The target is a RiboL-PSP-HEPN domain-containing protein from Panagrolaimus sp. PS1159.

Target sequence: MDSDSIKGIVNHTFVLQLLTKGTEQLRRIFRERWDILRTINLDFTEWKNDELSGKELIKLCNSVQSNKKGKVFTLDQSIFKKFKEGKIDFWDITVSNSAIQVVSAAICNLGISTNKKEDKLISDLRVVRNDVVHEKDSKLTEAQFVKYWDRVERVV

Starting binder sequence: KSRLTKEDMKEFVSELLKELDKLKEKIKEKYEDNKDDDDEDKGEDAIKKVEDAVQERLELFRRLFR

All structures and effects on binding described here are computed estimates that have not been tested experimentally.

Swapped together into the starting binder, L16K and L23I are predicted to impair binding to the target. Both lie in the binder's first helix, where L16K replaces a hydrophobic side chain with a positively charged one and L23I moves a branch closer to the backbone. Neither the starting binder nor this mutant can be placed reliably on the target, so contacts cannot explain the decline, and it cannot be assigned to either substitution. The starting binder remains the running best.

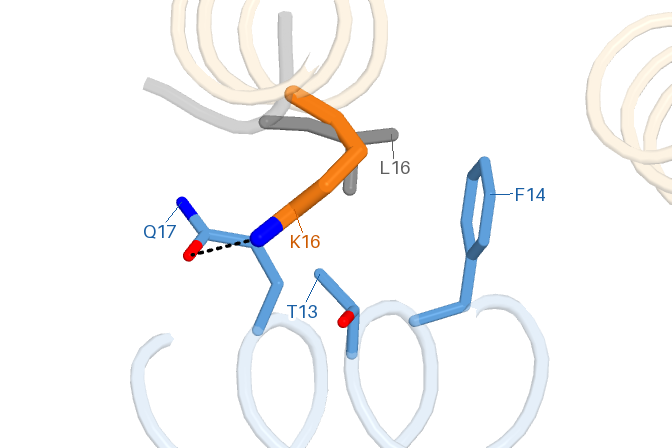
Binder substitution L16K beside target T13, F14 and Q17, with the old side chain in gray, the new one in orange and the target's residues in blue. Each close-up shows one of several predicted models, with close polar atoms joined by dashes; only those that persist from model to model count as bonds in the text.

With Y31V, the binder is expected to bind about as tightly as before. The substitution, further along the first helix, trades an aromatic ring and its hydroxyl group for a small branched side chain. The binder's position on the target is uncertain with either residue, so the comparison says little about what this site needs. Y31 is retained.

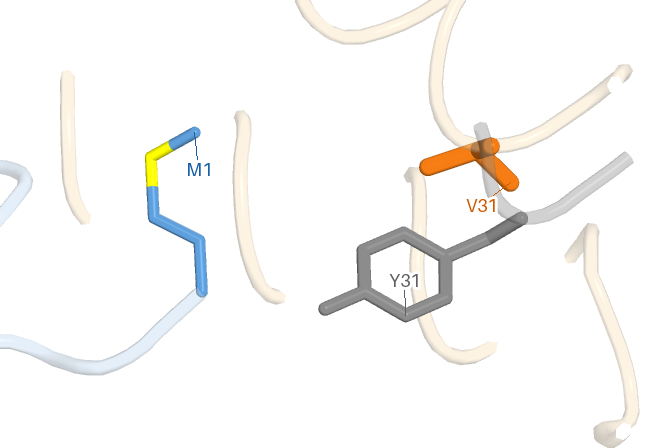
Binder substitution Y31V near target M1.

The mutant carrying L4Y and L64N is probably indistinguishable from the running best in predicted binding. L4Y puts an aromatic ring in the loop ahead of the binder's first helix, and L64N puts a polar amide near the end of the second helix. No dependable binding geometry emerges, and the separate effects of the two substitutions are unknown. Neither is carried forward.

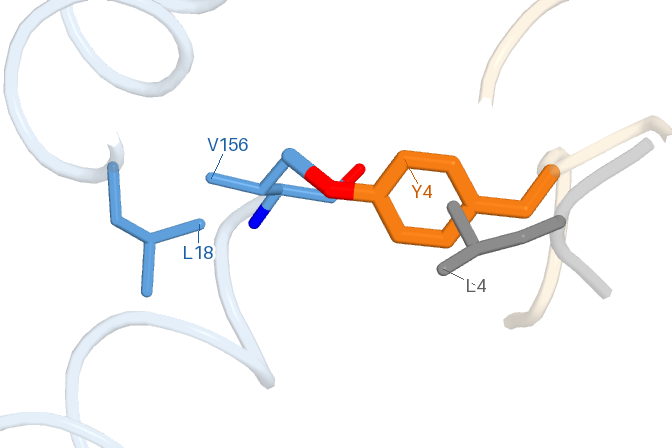
Binder substitution L4Y near target L18 and V156, with the old binder laid onto the new pose.

As for R57F, the binder ends up binding worse in the prediction. A long, positively charged side chain in the second helix becomes a rigid, uncharged ring that cannot form a salt bridge. Since neither version settles into a trustworthy pose, the decline cannot be traced to a particular contact. The running best keeps R57.

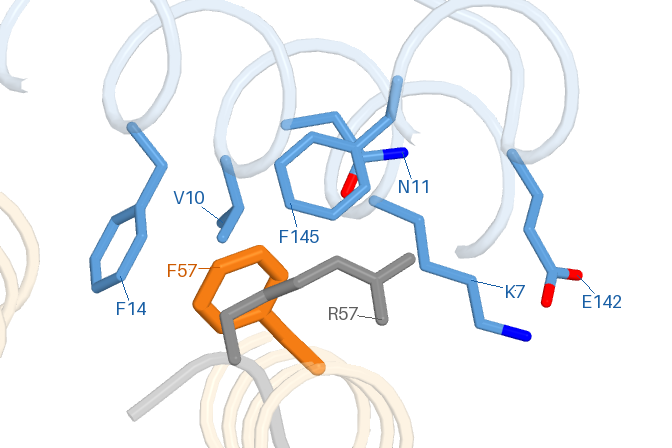
Binder substitution R57F among target K7, V10, N11, F14, E142 and F145.

The E11L mutant's computed affinity appears to be about the same as that of the running best. The substitution removes a negative charge from the first helix and adds hydrophobic surface, but the binder's placement remains unresolved. E11 stays.

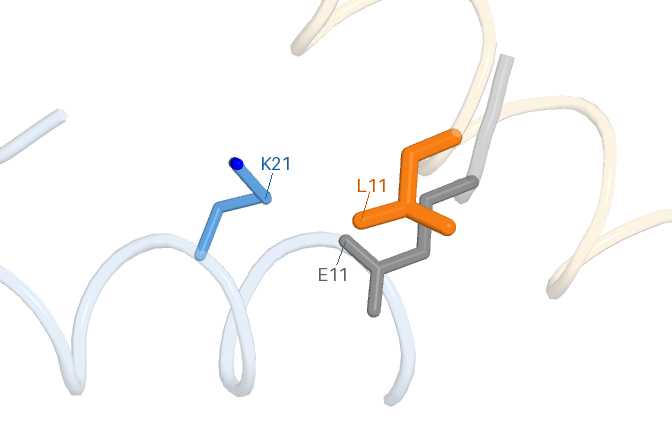
Binder substitution E11L near target K21.

Swapped into the running best, S2H does not appreciably alter predicted binding. Histidine adds a polar ring to the loop at the binder's N terminus, and no reliable contacts can be assigned to it or to the serine it replaces. The starting sequence is still the running best.

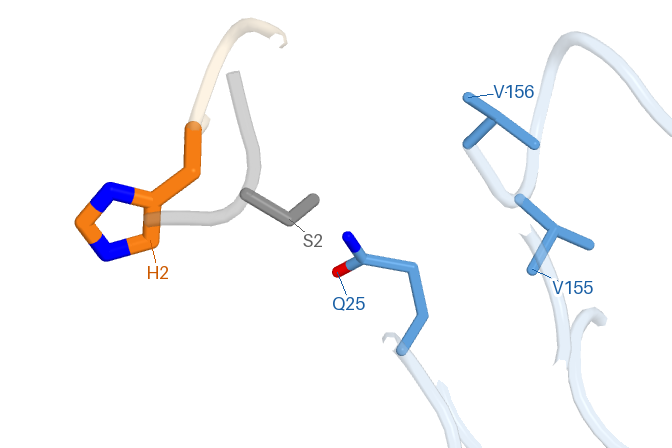
Binder substitution S2H near target Q25, V155 and V156.

With L16F, the binder is expected to bind far more tightly. Whereas the leucine version has no well-defined position on the target, the mutant adopts one, with F16 in the first helix lying against target T13, F14 and Q17. These residues are neighbors on one face of a target helix. A broad, rigid ring can cover the threonine's methyl group and the nonpolar part of the glutamine while meeting another aromatic side chain, and this fit plausibly anchors the binder. The L16F mutant becomes the running best.

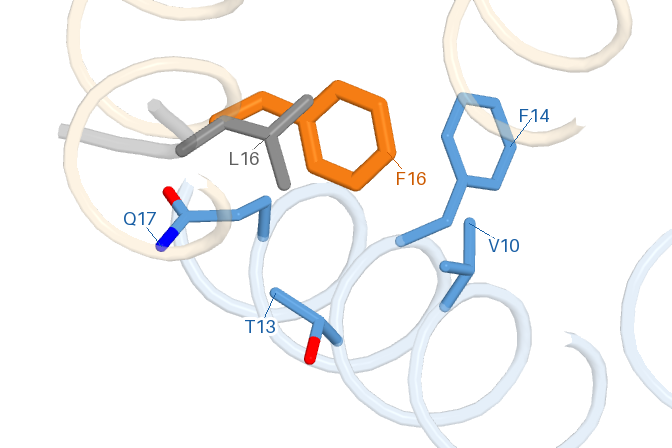
Binder substitution L16F beside target V10, T13, F14 and Q17.

The F16M mutant is probably a far weaker binder than the running best, according to the prediction. Methionine removes the ring that rests on target T13, F14 and Q17, and the binder's placement becomes uncertain again. Leucine and methionine are both hydrophobic, yet neither supports a defined pose here. The site therefore seems to need the size and flat shape of phenylalanine as well as its nonpolar character. F16 is retained.

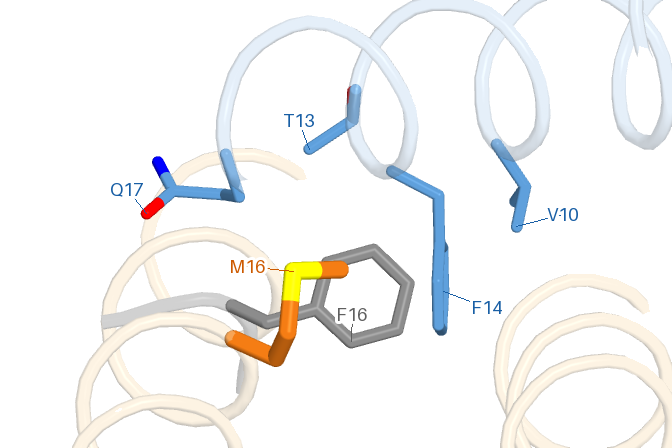
Binder substitution F16M beside target V10, T13, F14 and Q17.

As for R57N, the modeled binder ends up binding far worse. In the running best, R57 extends from the second helix to form a hydrogen bond with target N11 and a salt bridge with target E142, while also lying against target F14 and F145. Arginine suits such a mixed site because its long stem and flat end can contact aromatic rings while its charge pairs with a carboxylate. Asparagine is much shorter and neutral, which probably accounts for the loss of a defined pose. R57 stays.

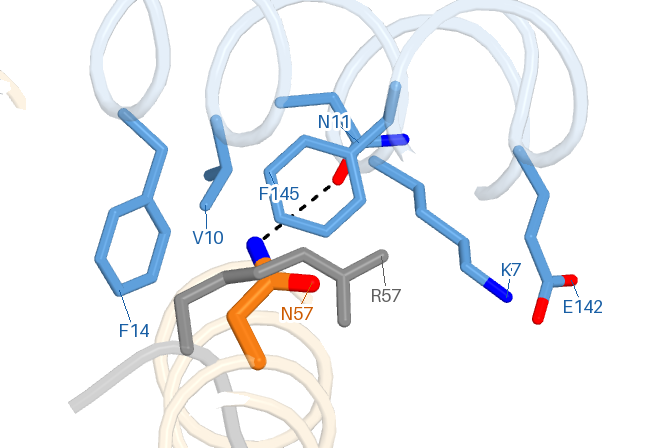
Binder substitution R57N among target K7, V10, N11, F14, E142 and F145.

The predicted affinity of the E15T mutant seems to match that of the running best. E15, in the first helix, only grazes target Q17, whereas threonine sits more closely against it. Binder V54 also gains contact with target V10. These additions bring no clear benefit, which suggests that position 15 is peripheral to the interface. The substitution is not kept.

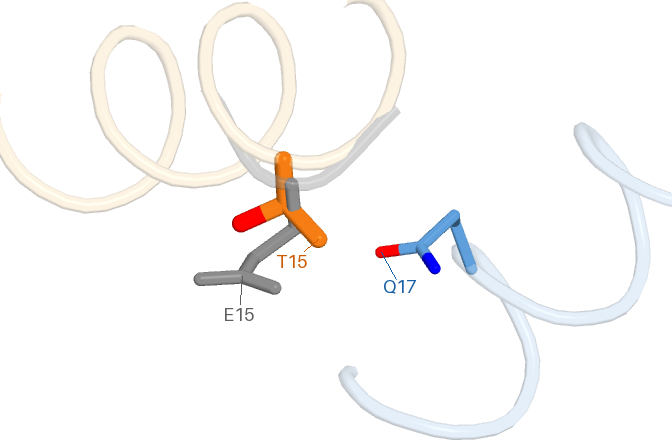
Binder substitution E15T beside target Q17.

Introduced into the running best, A46M leaves predicted binding essentially unchanged. A46, in the second helix, is only marginally in contact with target I6, and the longer methionine reaches both I6 and target M1. At the same time, binder Y31 loses its hydrogen bond to the backbone of target M1. The added hydrophobic contact and the lost polar one may offset each other. The running best keeps A46.

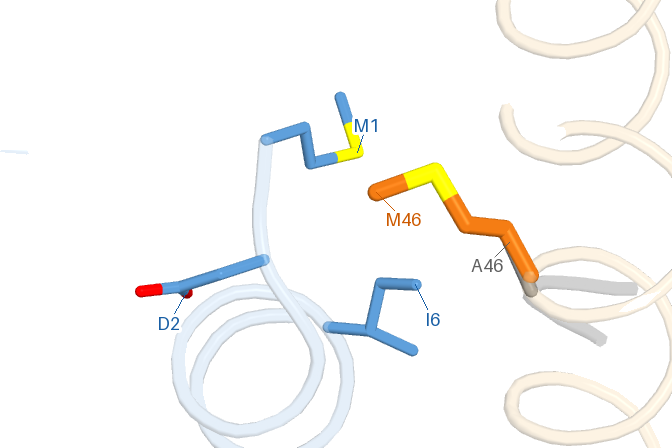
Binder substitution A46M near target M1, D2 and I6.

With L4F, the binder is expected to bind more tightly. L4, in the N-terminal loop, contacts target K21 and V156, and phenylalanine retains both while extending to target Q25 and V155. The larger ring appears well suited to a surface formed by two valines and the nonpolar stems of lysine and glutamine.

Polar contacts also form nearby: the backbone of binder R3 and binder D8 each gain a hydrogen bond to target Q25, and R3 gains a salt bridge with target E118. The improvement may thus reflect better seating of this whole end of the binder. L4F is carried forward with L16F.

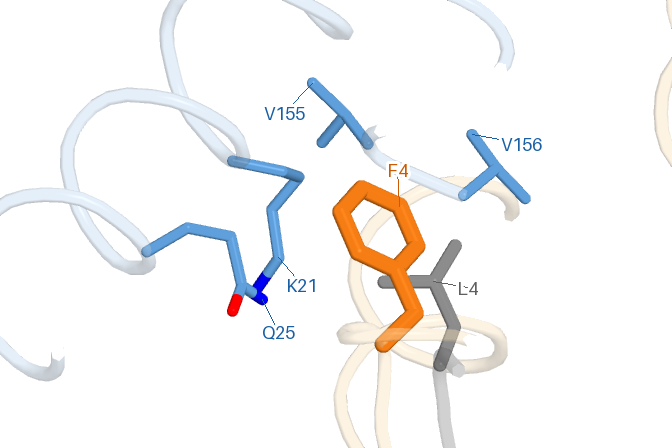
Binder substitution L4F among target K21, Q25, V155 and V156.

Predicted binding for the R3K mutant is probably far looser than for the running best. R3, in the same loop, lies against target Q25, hydrogen bonds to it through both backbone and side chain, and forms salt bridges with target E32 and E118. Lysine keeps the positive charge but makes only glancing contact with target Q25 and V156.

The losses spread into the first helix, where binder D8 gives up its hydrogen bond to target Q25 and its salt bridge with target R28, and binder F12 loses contact with target K21. Arginine's branched guanidinium group can engage several partners at once, and the single amino group of lysine apparently cannot hold this arrangement together. R3 is retained.

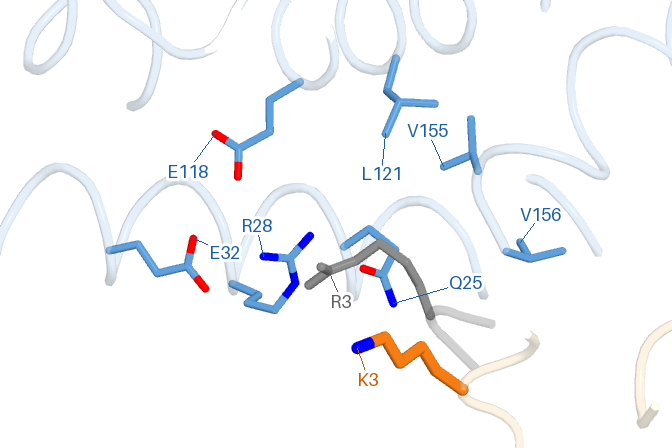
Binder substitution R3K near target Q25, R28, E32, E118, L121, V155 and V156.

As for L20M combined with K49V, the binder ends up with better predicted binding. In the first helix, M20 contacts target V10 and T13, just as L20 does. In the second helix, V49 keeps the contacts that K49 makes with target S3 and I6 and adds one with target K7. Valine may fit better because it offers a compact nonpolar surface to I6 and removes a positive charge from the vicinity of K7. Neither substitution is tested alone, however, so the gain belongs to the pair. Both enter the running best.

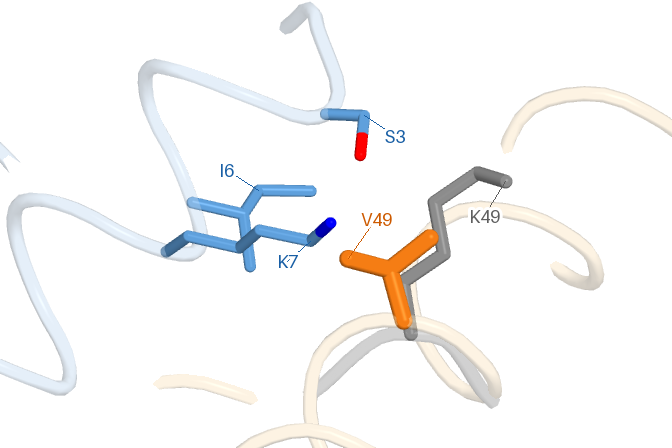
Binder substitution K49V beside target S3, I6 and K7.

Compared with the running best, the R57Q mutant appears to have a far lower computed affinity. The arginine's contacts with target N11, F14, E142 and F145 give way to a complex with no reliable geometry. Glutamine is longer than asparagine and can still form hydrogen bonds, but it lacks arginine's reach and charge. Together with the phenylalanine and asparagine results, this suggests that neither a ring nor an amide can supply the combination of interactions this site uses. R57 is kept.

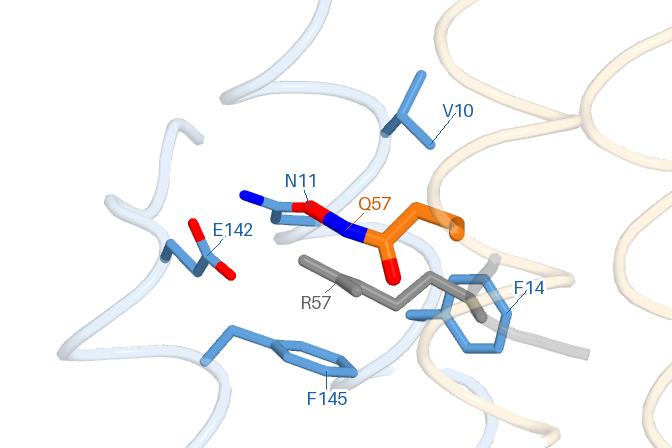
Binder substitution R57Q among target V10, N11, F14, E142 and F145.

Swapped jointly into the running best, F4R and K30E are predicted to impair binding. In the N-terminal loop, F4 rests on target K21 and Q25. Arginine instead forms a salt bridge with target E153, contacts target V156 and hydrogen bonds to its backbone. Position 30, in the first helix, only brushes target M1 with either charge.

Elsewhere, binder I27 gains contact with target I6, but binder D8 loses its bonds to target Q25 and R28. The new interactions may not make up for leaving the surface around Q25, although the two substitutions cannot be separated. Neither is kept.

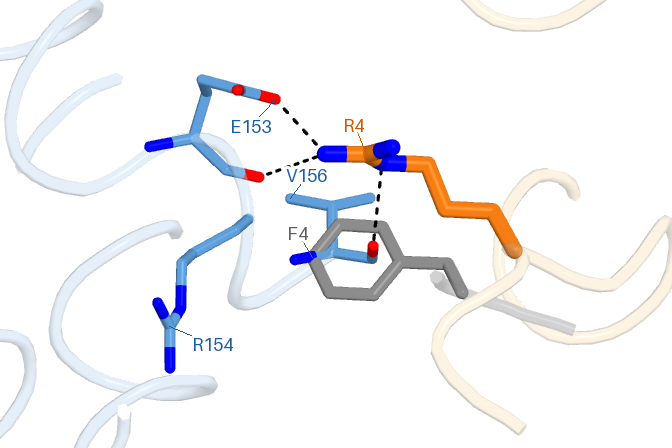
Binder substitution F4R near target E153, R154 and V156, with the old binder laid onto the new pose.

The best design overall carries L4F, L16F, L20M and K49V. It is predicted to bind far better than the starting binder, and its interface is modeled with confidence.

Final binder sequence: KSRFTKEDMKEFVSEFLKEMDKLKEKIKEKYEDNKDDDDEDKGEDAIKVVEDAVQERLELFRRLFR

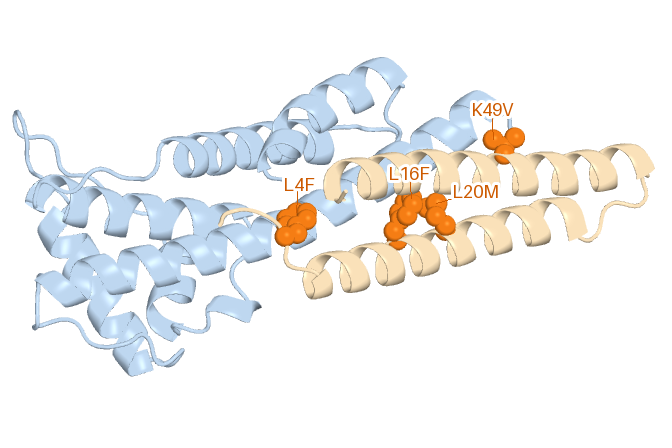
The whole final complex, with the target in pale blue, the binder in pale orange and the side chains that differ from the start as orange spheres.

The predictions favor a binder that covers the target's helical face from I6 to Q25, together with the adjoining F145 and W149, using mostly nonpolar side chains. The clearest preferences are phenylalanine at binder position 16, against target V10, T13, F14 and Q17, and arginine at position 57, linking target N11 and E142 beside F14 and F145. Binder F12, L60, F61 and L64 extend the nonpolar contact across target F14, L18, F145 and W149, though none is tested individually. Toward the target's N terminus, binder M20 and V49 are favored as a pair, over target V10 and T13 and over S3, I6 and K7, respectively.

At the other end, the predictions favor phenylalanine at binder position 4, against target K21 and Q25, with the bonds from binder D8 to target Q25 and R28 intact. Arginine is strongly preferred to lysine at position 3, although R3 is not among the final model's interface contacts. Extra contact at binder positions 15 and 46 brings no clear predicted gain. The changes to avoid are aliphatic side chains at position 16, neutral replacements for R57, lysine at position 3 and the combination of F4R with K30E.